The target was a formylmethanofuran dehydrogenase subunit E domain-containing protein from Archaea.

Target sequence (residues cited without a prefix): MKKRLENLSLDEAAKMHGHKGPWLVLGYKAGLRACELLEPDDEMSLYCIAYIPLKTPYTCTLDGIQASAHCTLGKMNIEVRNAKDHNNILFIFINRKTGKKLELRLKPEVAKWIEKMKRVSMREAAKRVEEERLCNLFEEKLYD

Starting antibody Fv (heavy chain H: and light chain L:, each numbered sequentially): VH: EVQLVESGGGLVQPGGSLRLSCAASEFTFSDFFLSWVRQAPGKGLEWVSVITEKGRTKYADSVKGRFTISRDSSKNTLYLQMNSLRAEDTAVYYCARDDILIGLDYWGQGTLVTVSS VL: DIQMTQPPSPLFASVGDRVTITCRASQSVFILLAWYQQKPGKAPKLLIYKASTLQSGVPSRFSGSGSETEFTLTISSLQPDDFATYYCQQNNVTPLTFGQGTKVEIK

Predicted complex (target, then binder):
């Protein structure tokens, strides 16, 4: 009995979101990492608690997470909580079937780097975030 | 309604063994986490062990190596095999349905284990 | 291990009082905290989970708040049925530790 969990491509996520912004890409990459490490076997396995400032552009990460990790408002397996500022962005992913948890904490310099690039080109900022190694974007803690 | 019923408690000498059972009804127990929690007379609650939906097991340090949690899907029954029992293992043992986000949402009424010479 | 600390028992109160019970974790448990009520000779009963979500069938006079390391259970107007012992429990990491309990007794 095998289940294959497919996610939207980044381009499909961008169509749903309306454009391909760097914060969408950041959330998408966070969700991909959660799937890699937590190994969900269906769309109900993962739960996300997202600590983000409750305003754009930061809330755009939620669309990326929904596309890549299947943590969606419709399934009620994503919970959004306010973070004081962009230095306190944190995504917690939980596999409800195995008990494994992943903490992805955004490195403080990353938000400023993204916004600086965005002022020059939204498209280029999104491309640079897509190409960046995850370990340069997030501090990662895995709980078994 | 969800029900959990423990059995198998009793008096046992130190160094002895005992197996507790927990029968579940109104839910398929292999679709949930299941925990054992104990409470020594007049004391607080102490988590003992959990088995996850996928069959991963975890134990409190105080029982690790002596206790084994397991389940039998065909009987919808959870077990706690307790070996090398000590006086400090004397407690009421509860089984409970568990969820990592919710905690222990349904509890049995408990079974008493007394370890005394 | 994460230590969970509650106020010492007993906590004396009268019917109608607003009662608060605190719970402090030795390290962050985010919102992964539950509150239980236990009466003598009975199994514990889940009241609150995820720090602030009320379990189905629990009276609305019960509420929970807090995150990270500091949590509070509140009974807005104490009823005779509420004299019991209250435990917090963290669900962040094993071992899934409980506070030592706080017994609410009639004044």
């Amino acid at each position: 009995m095998k289940k294959r969990l497919e996610n939207l491509s980044l381009d499909e996520a961008a169509k749903m979101h309306g454009h391909k912004g760097p914060w969408l890409v950041l959330g998408y990459k966070a969700g991909l990492r959660a799937c890699e490490l937590l190994e969900p076997d269906d769309e109900m396995s993962l739960y996300c608690i997202a600590y983000i400032p409750l305003k754009t552009p930061y809330t755009c990460t939620l669309d990326g997470i929904q596309a890549s990790a299947h943590c969606t408002l419709g399934k009620m397996n994503i919970e959004v909580r306010n973070a004081k500022d962009h230095n306190n962005i944190l995504f917690i992913f939980i596999n409800r079937k195995t008990g494994k948890k992943l903490e992805l904490r955004l490195k403080p310099e990353v938000a400023k780097w993204i916004e600086k690039m965005k002022r020059v080109s939204m498209r280029e900022a999104a491309k640079r975030v897509e190409e960046e190694r995850l370990c340069n974007l997030f501090e990662e803690k895995l709980y078994d | 309604e969800v029900q959990l019923v423990e059995s198998g408690g009793g008096l046992v000498q130190p160094g002895g063994s005992l197996r507790l059972s927990c029968a579940a009804s109104e839910f398929t127990f292999s679709d949930f986490f299941l925990s054992w929690v104990r409470q020594a007379p007049g004391k607080g609650l102490e988590w003992v062990s959990v088995i996850t939906e996928k069959g991963r097991t975890k134990y409190a340090d105080s029982v690790k190596g002596r206790f084994t949690i397991s389940r039998d899907s065909s009987k919808n029954t959870l077990y706690l095999q307790m070996n090398s029992l000590r006086a400090e293992d004397t407690a009421v043992y509860y089984c409970a349905r568990d969820d990592i986000l919710i905690g222990l949402d349904y509890w049995g009424q408990g079974t008493l284990v007394t370890v005394s010479s | 291990d994460i230590q969970m600390t509650q106020p010492p028992s007993p906590l004396f109160a009268s019917v109608g009082d607003r009662v608060t019970i605190t719970c402090r974790a030795s390290q962050s448990v985010f919102i992964l905290l539950a509150w239980y009520q236990q009466k003598p000779g009975k199994a514990p009963k889940l009241l609150i989970y995820k720090a602030s979500t009320l379990q189905s069938g629990v009276p609305s006079r019960f509420s929970g708040s807090g995150s990270e390391t500091e949590f509070t259970l509140t009974i807005s107007s104490l009823q005779p049925d509420d004299f019991a012992t209250y435990y917090c429990q963290q669900n962040n990491v094993t071992p899934l530790t409980f506070g030592q309990g706080t017994k609410v007794e009639i004044k």

All structures and outcomes here were computed, and every statement about binding rests on a prediction for the interface rather than a measurement.

## Step 1: L:L32D

The mutation L:L32D, in CDR-L1, was predicted to be severely damaging. The leucine had only grazed I94 and K101 on the target's strands, and with aspartate the antibody could no longer be placed reliably on the target. A carboxylate might have paired with K101, but the cost of shedding its water beside the nonpolar I94 probably outweighed any attraction. The starting sequence remained the working design.

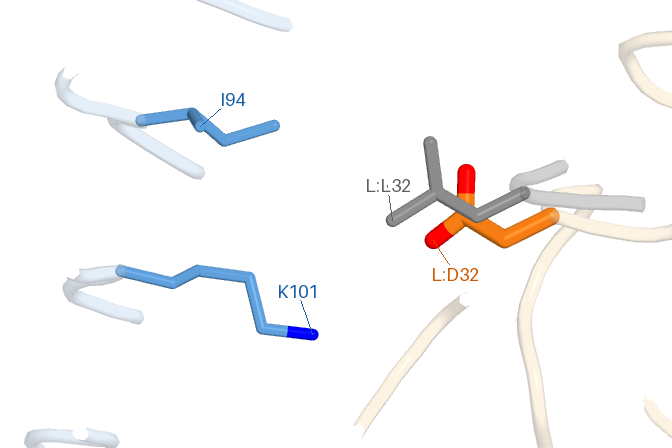
L:L32D beside I94 and K101, with the old side chain in gray, the new one in orange and target residues in blue. Throughout, dashed lines are the polar contacts of just the one model drawn; the description keeps to bonds found in a majority of the models.

## Step 2: L:I31V

Shortening the neighboring residue by L:I31V was predicted to be neutral. Isoleucine had rested against I49 and R81, whereas valine, one carbon smaller, reached only R81. The contact with I49 from this position apparently contributed little, and isoleucine was retained.

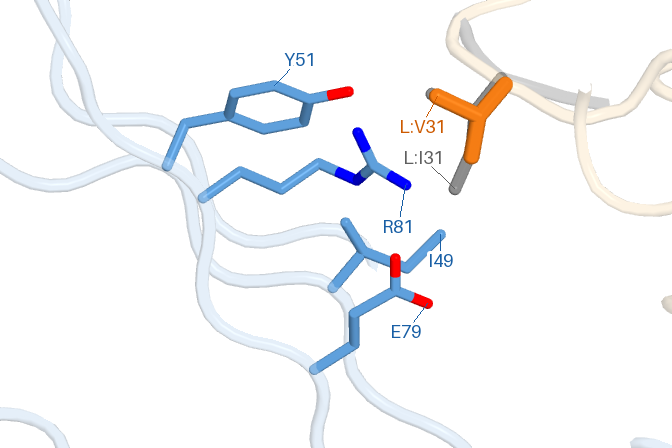
L:I31V with target residues I49, Y51, E79 and R81.

## Step 3: L:L32F

With L:L32F, the modelled interface improved. Where leucine had brushed I94 and K101, the phenyl ring settled against both I49 and I94. L:I31 gave up its own contact with I49, and H:R56 gained one with T98. The two target isoleucines formed a nonpolar patch that the larger side chain seemed to cover more fully. The mutation entered the working design.

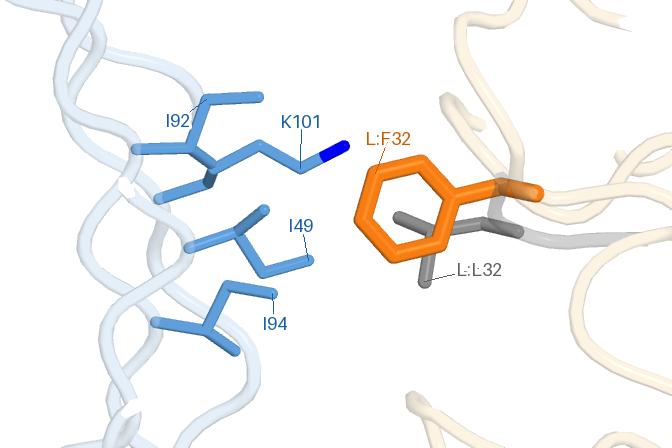
L:L32F among target residues I49, I92, I94 and K101.

## Step 4: H:F33W

H:F33W, in CDR-H1, gave a much poorer predicted binder. Phenylalanine had lain along R96, K97 and G99 at a loop of the target. Tryptophan kept G99 and touched T98, but lost R96 and K97. H:T52 also parted from T98, although L:I31 recovered I49. The indole was probably too bulky to sit against the loop as the smaller ring had, and phenylalanine stayed.

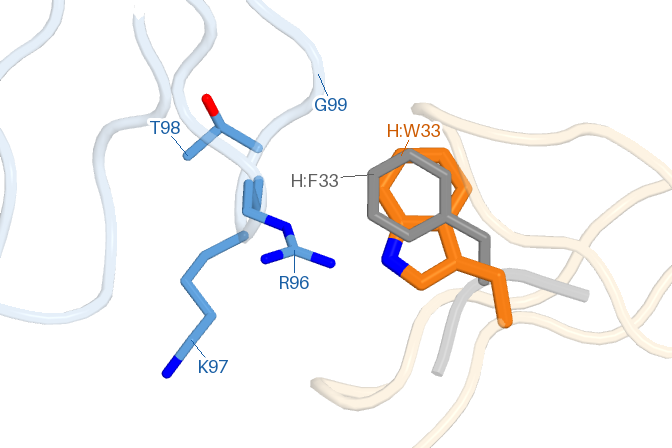
H:F33W next to target residues R96, K97, T98 and G99.

## Step 5: L:F30H

The CDR-L1 mutation L:F30H was predicted to be beneficial. Phenylalanine had contacted L90, I92 and E103, placing a nonpolar ring beside an acidic residue. Histidine let go of L90, held on to I92 and formed a hydrogen bond with E103, while L:I31 regained I49. An imidazole offers both a flat face and polar nitrogens, which plausibly suited this border between hydrophobic and charged surface. Histidine was carried forward.

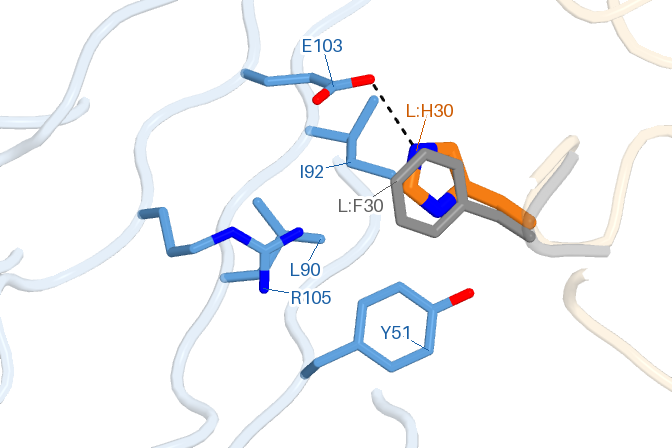
L:F30H with target residues Y51, L90, I92, E103 and R105.

## Step 6: H:D99G

The modelled interface deteriorated with H:D99G, in CDR-H3. Aspartate had formed a salt bridge with R96, and glycine made no lasting contact with the target. The adjacent H:I100 lost I94 and G99, and the backbone hydrogen bond between H:E53 and K97 disappeared, although H:F33 picked up T98. The salt bridge may therefore have helped to position its surroundings as well as supplying attraction. The mutation was dropped.

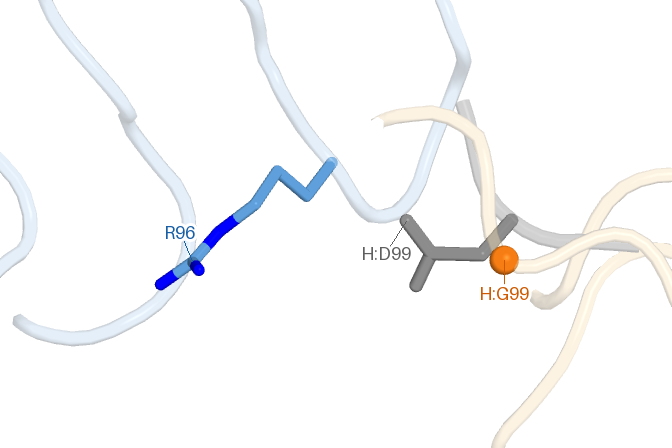
H:D99G opposite target residue R96.

## Step 7: H:T52E

In CDR-H2, H:T52E was predicted to be strongly deleterious. Threonine had fitted against T98, which glutamate only skimmed. Both H:E53 and H:K54 lost their backbone hydrogen bonds to K97, and H:F33 lost R96. New contacts with K101, from H:I100 and the backbone of L:N91, did not compensate. A long, charged side chain likely prevented the close approach that backbone pairing requires, so the working design kept threonine.

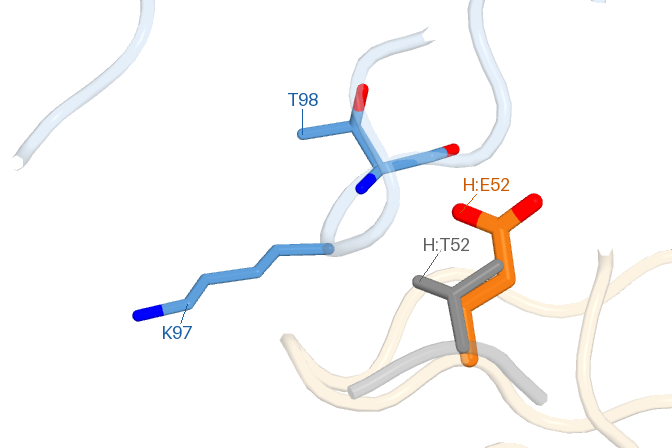
H:T52E near target residues K97 and T98.

## Step 8: L:F32T

Replacing the phenyl ring through L:F32T made the design a far poorer predicted binder. The packing against I49 and I94 vanished, leaving threonine with a faint touch on K101. Together with the aspartate and leucine variants, this suggested that the position needed a nonpolar side chain large enough to reach across both isoleucines. Phenylalanine was kept.

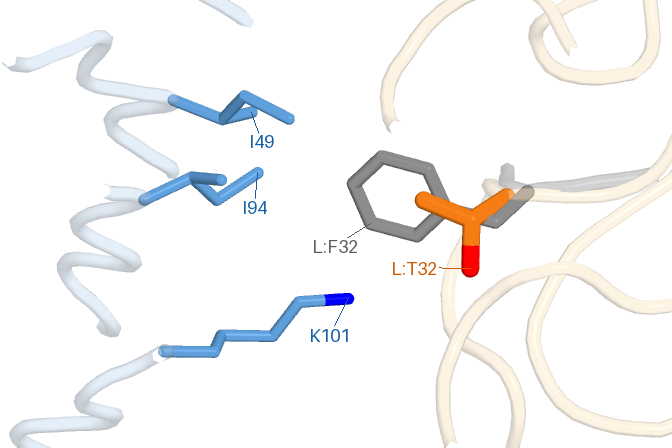
L:F32T with target residues I49, I94 and K101.

## Step 9: H:D99S

H:D99S was predicted to be damaging. Serine did not replace the salt bridge to R96 or find another stable partner. As with glycine, H:I100 lost I94 and H:E53 lost its backbone bond to K97; this time H:T52 also left T98. Since serine is less flexible than glycine yet also fared worse than aspartate, the missing carboxylate was a likelier cause than a loosened backbone. Aspartate remained.

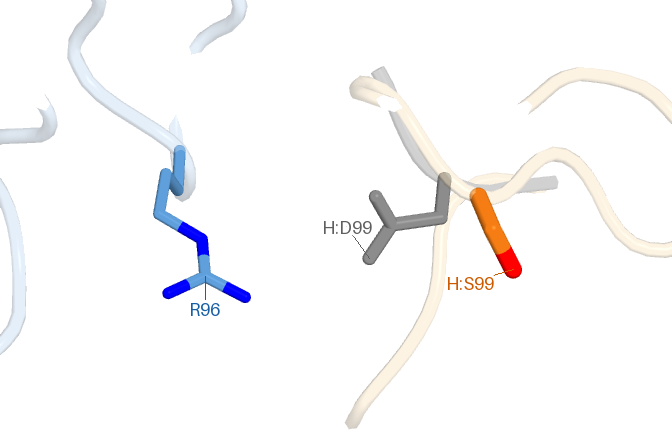
H:D99S opposite target residue R96.

## Step 10: L:N92Y

L:N92Y, in CDR-L3, was predicted to be advantageous. Asparagine had hydrogen-bonded to K101 through both its backbone and its side chain. Tyrosine preserved the backbone bond, laid its ring against K101 and Y143, and formed a hydrogen bond with E103. Elsewhere, H:I100 exchanged G99 for K101, and H:E53 lost its backbone bond to K97. The gain probably came from combining an aromatic surface, suited to the lysine's aliphatic stem and the target tyrosine, with a hydroxyl able to reach the glutamate. It joined L:F32 and L:H30 in the working design.

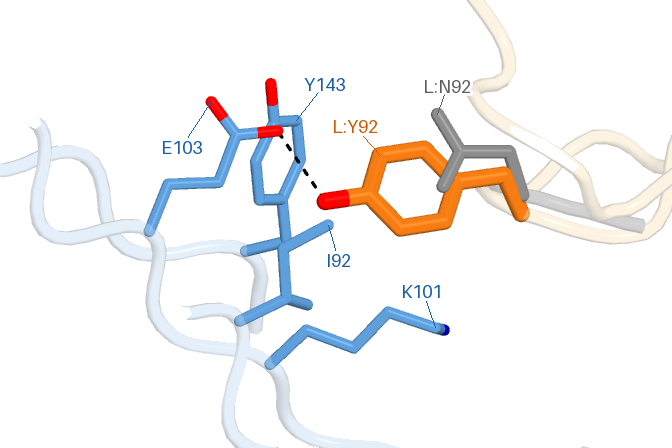
L:N92Y among target residues I92, K101, E103 and Y143.

## Step 11: H:K58F

The CDR-H2 mutation H:K58F left the modelled interface about as good as before. Lysine had donated a hydrogen bond to the backbone of D144, the target's last residue. Phenylalanine leaned against that residue instead, and H:I100 recovered G99. Such different side chains performing alike suggested a permissive position. Lysine was left in place.

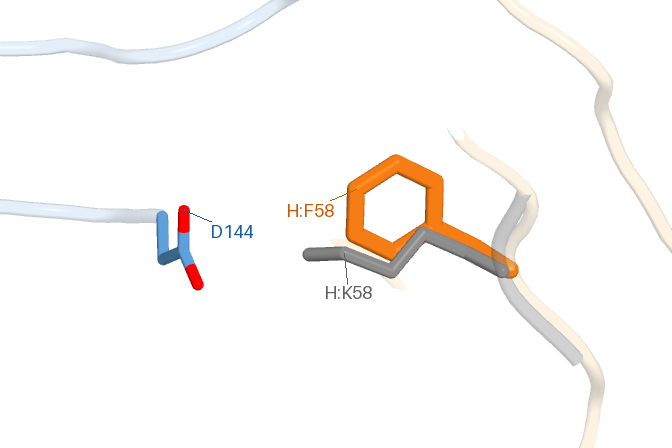
H:K58F beside target residue D144.

## Step 12: H:E53Q

Removing a negative charge with H:E53Q was predicted to be tolerated, without a clear gain. Glutamine lay against K97 as glutamate had, the backbone hydrogen bond to K97 returned, and H:I100 again touched G99. Glutamate had shown no salt bridge with this lysine, which may explain why its charge was dispensable. The working design was unchanged.

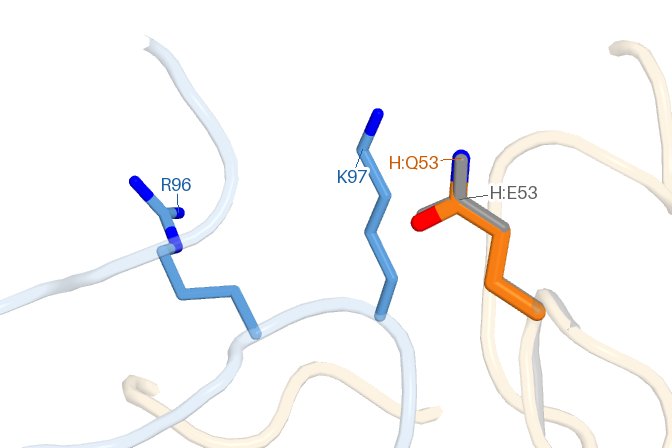
H:E53Q near target residues R96 and K97.

## Step 13: L:I31V

Now flanked by L:H30 and L:F32, L:I31V was once more predicted to be neutral. Valine again kept R81 and lost I49, while H:I100 regained G99. The same result in both backgrounds supported the view that isoleucine's extra carbon mattered little here. The mutation was not adopted.

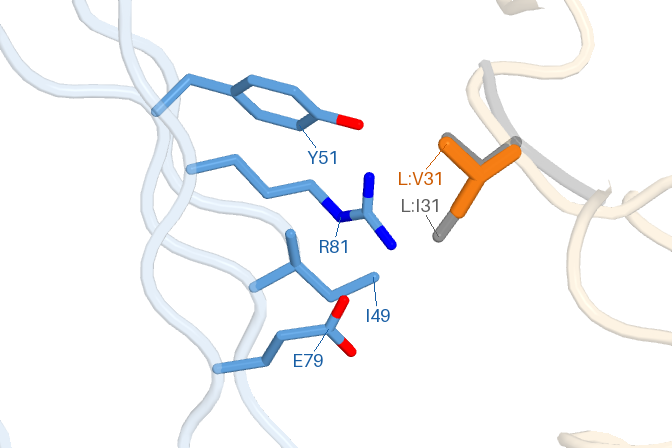
L:I31V with target residues I49, Y51, E79 and R81.

## Step 14: H:L101V

H:L101V, in CDR-H3, produced a poorer predicted binder. Valine contacted Y47 and R96 just as leucine had, and the only loss was between L:Y92 and Y143. The contacts did not readily explain the result, though the shorter, β-branched side chain may have fitted less snugly. Leucine was retained.

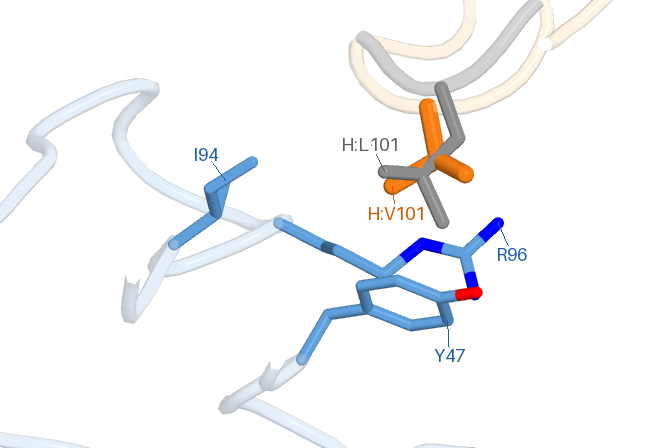
H:L101V with target residues Y47, I94 and R96.

## The resulting design

The best design carried L:L32F, L:F30H and L:N92Y with the original heavy chain. It was a far better predicted binder than the starting antibody, and its interface was modelled with confidence.

Final sequence: VH: EVQLVESGGGLVQPGGSLRLSCAASEFTFSDFFLSWVRQAPGKGLEWVSVITEKGRTKYADSVKGRFTISRDSSKNTLYLQMNSLRAEDTAVYYCARDDILIGLDYWGQGTLVTVSS VL: DIQMTQPPSPLFASVGDRVTITCRASQSVHIFLAWYQQKPGKAPKLLIYKASTLQSGVPSRFSGSGSETEFTLTISSLQPDDFATYYCQQNYVTPLTFGQGTKVEIK

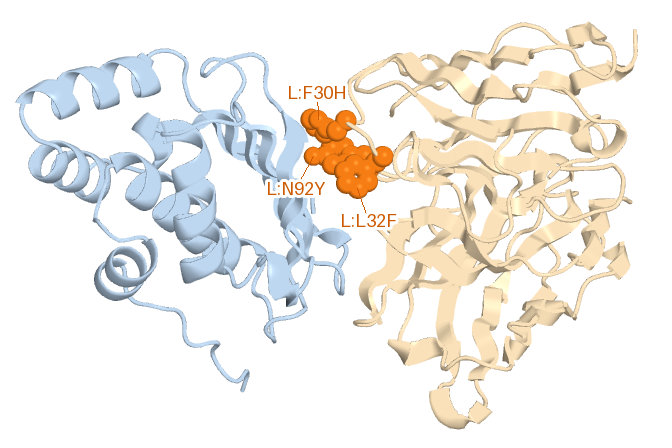
The whole final complex, with the target in pale blue, the binder in pale orange and the side chains that differ from the start as orange spheres.

## What the target wanted

On the target's strands, the predictions favored rings matched to the local chemistry. Phenylalanine at L:32 covered I49 and I94, while histidine at L:30 and tyrosine at L:92 each combined packing with a hydrogen bond to E103. Small polar or acidic side chains at L:32 were strongly disfavored.

Around the loop from R96 to T98, they favored the existing fit: a carboxylate at H:99 for R96, phenylalanine at H:33, a compact threonine at H:52, and leucine at H:101 against Y47 and R96. The changes to avoid were removing that carboxylate, enlarging H:33 to tryptophan, putting glutamate at H:52 and shortening H:101 to valine.

L:31, H:53 and H:58 accepted the alternatives tried with little predicted effect. The salt bridges from H:K54 to D41, H:R56 to D144 and L:K50 to E79 were present in both the starting and final models, but those positions were never mutated, so their importance remained untested.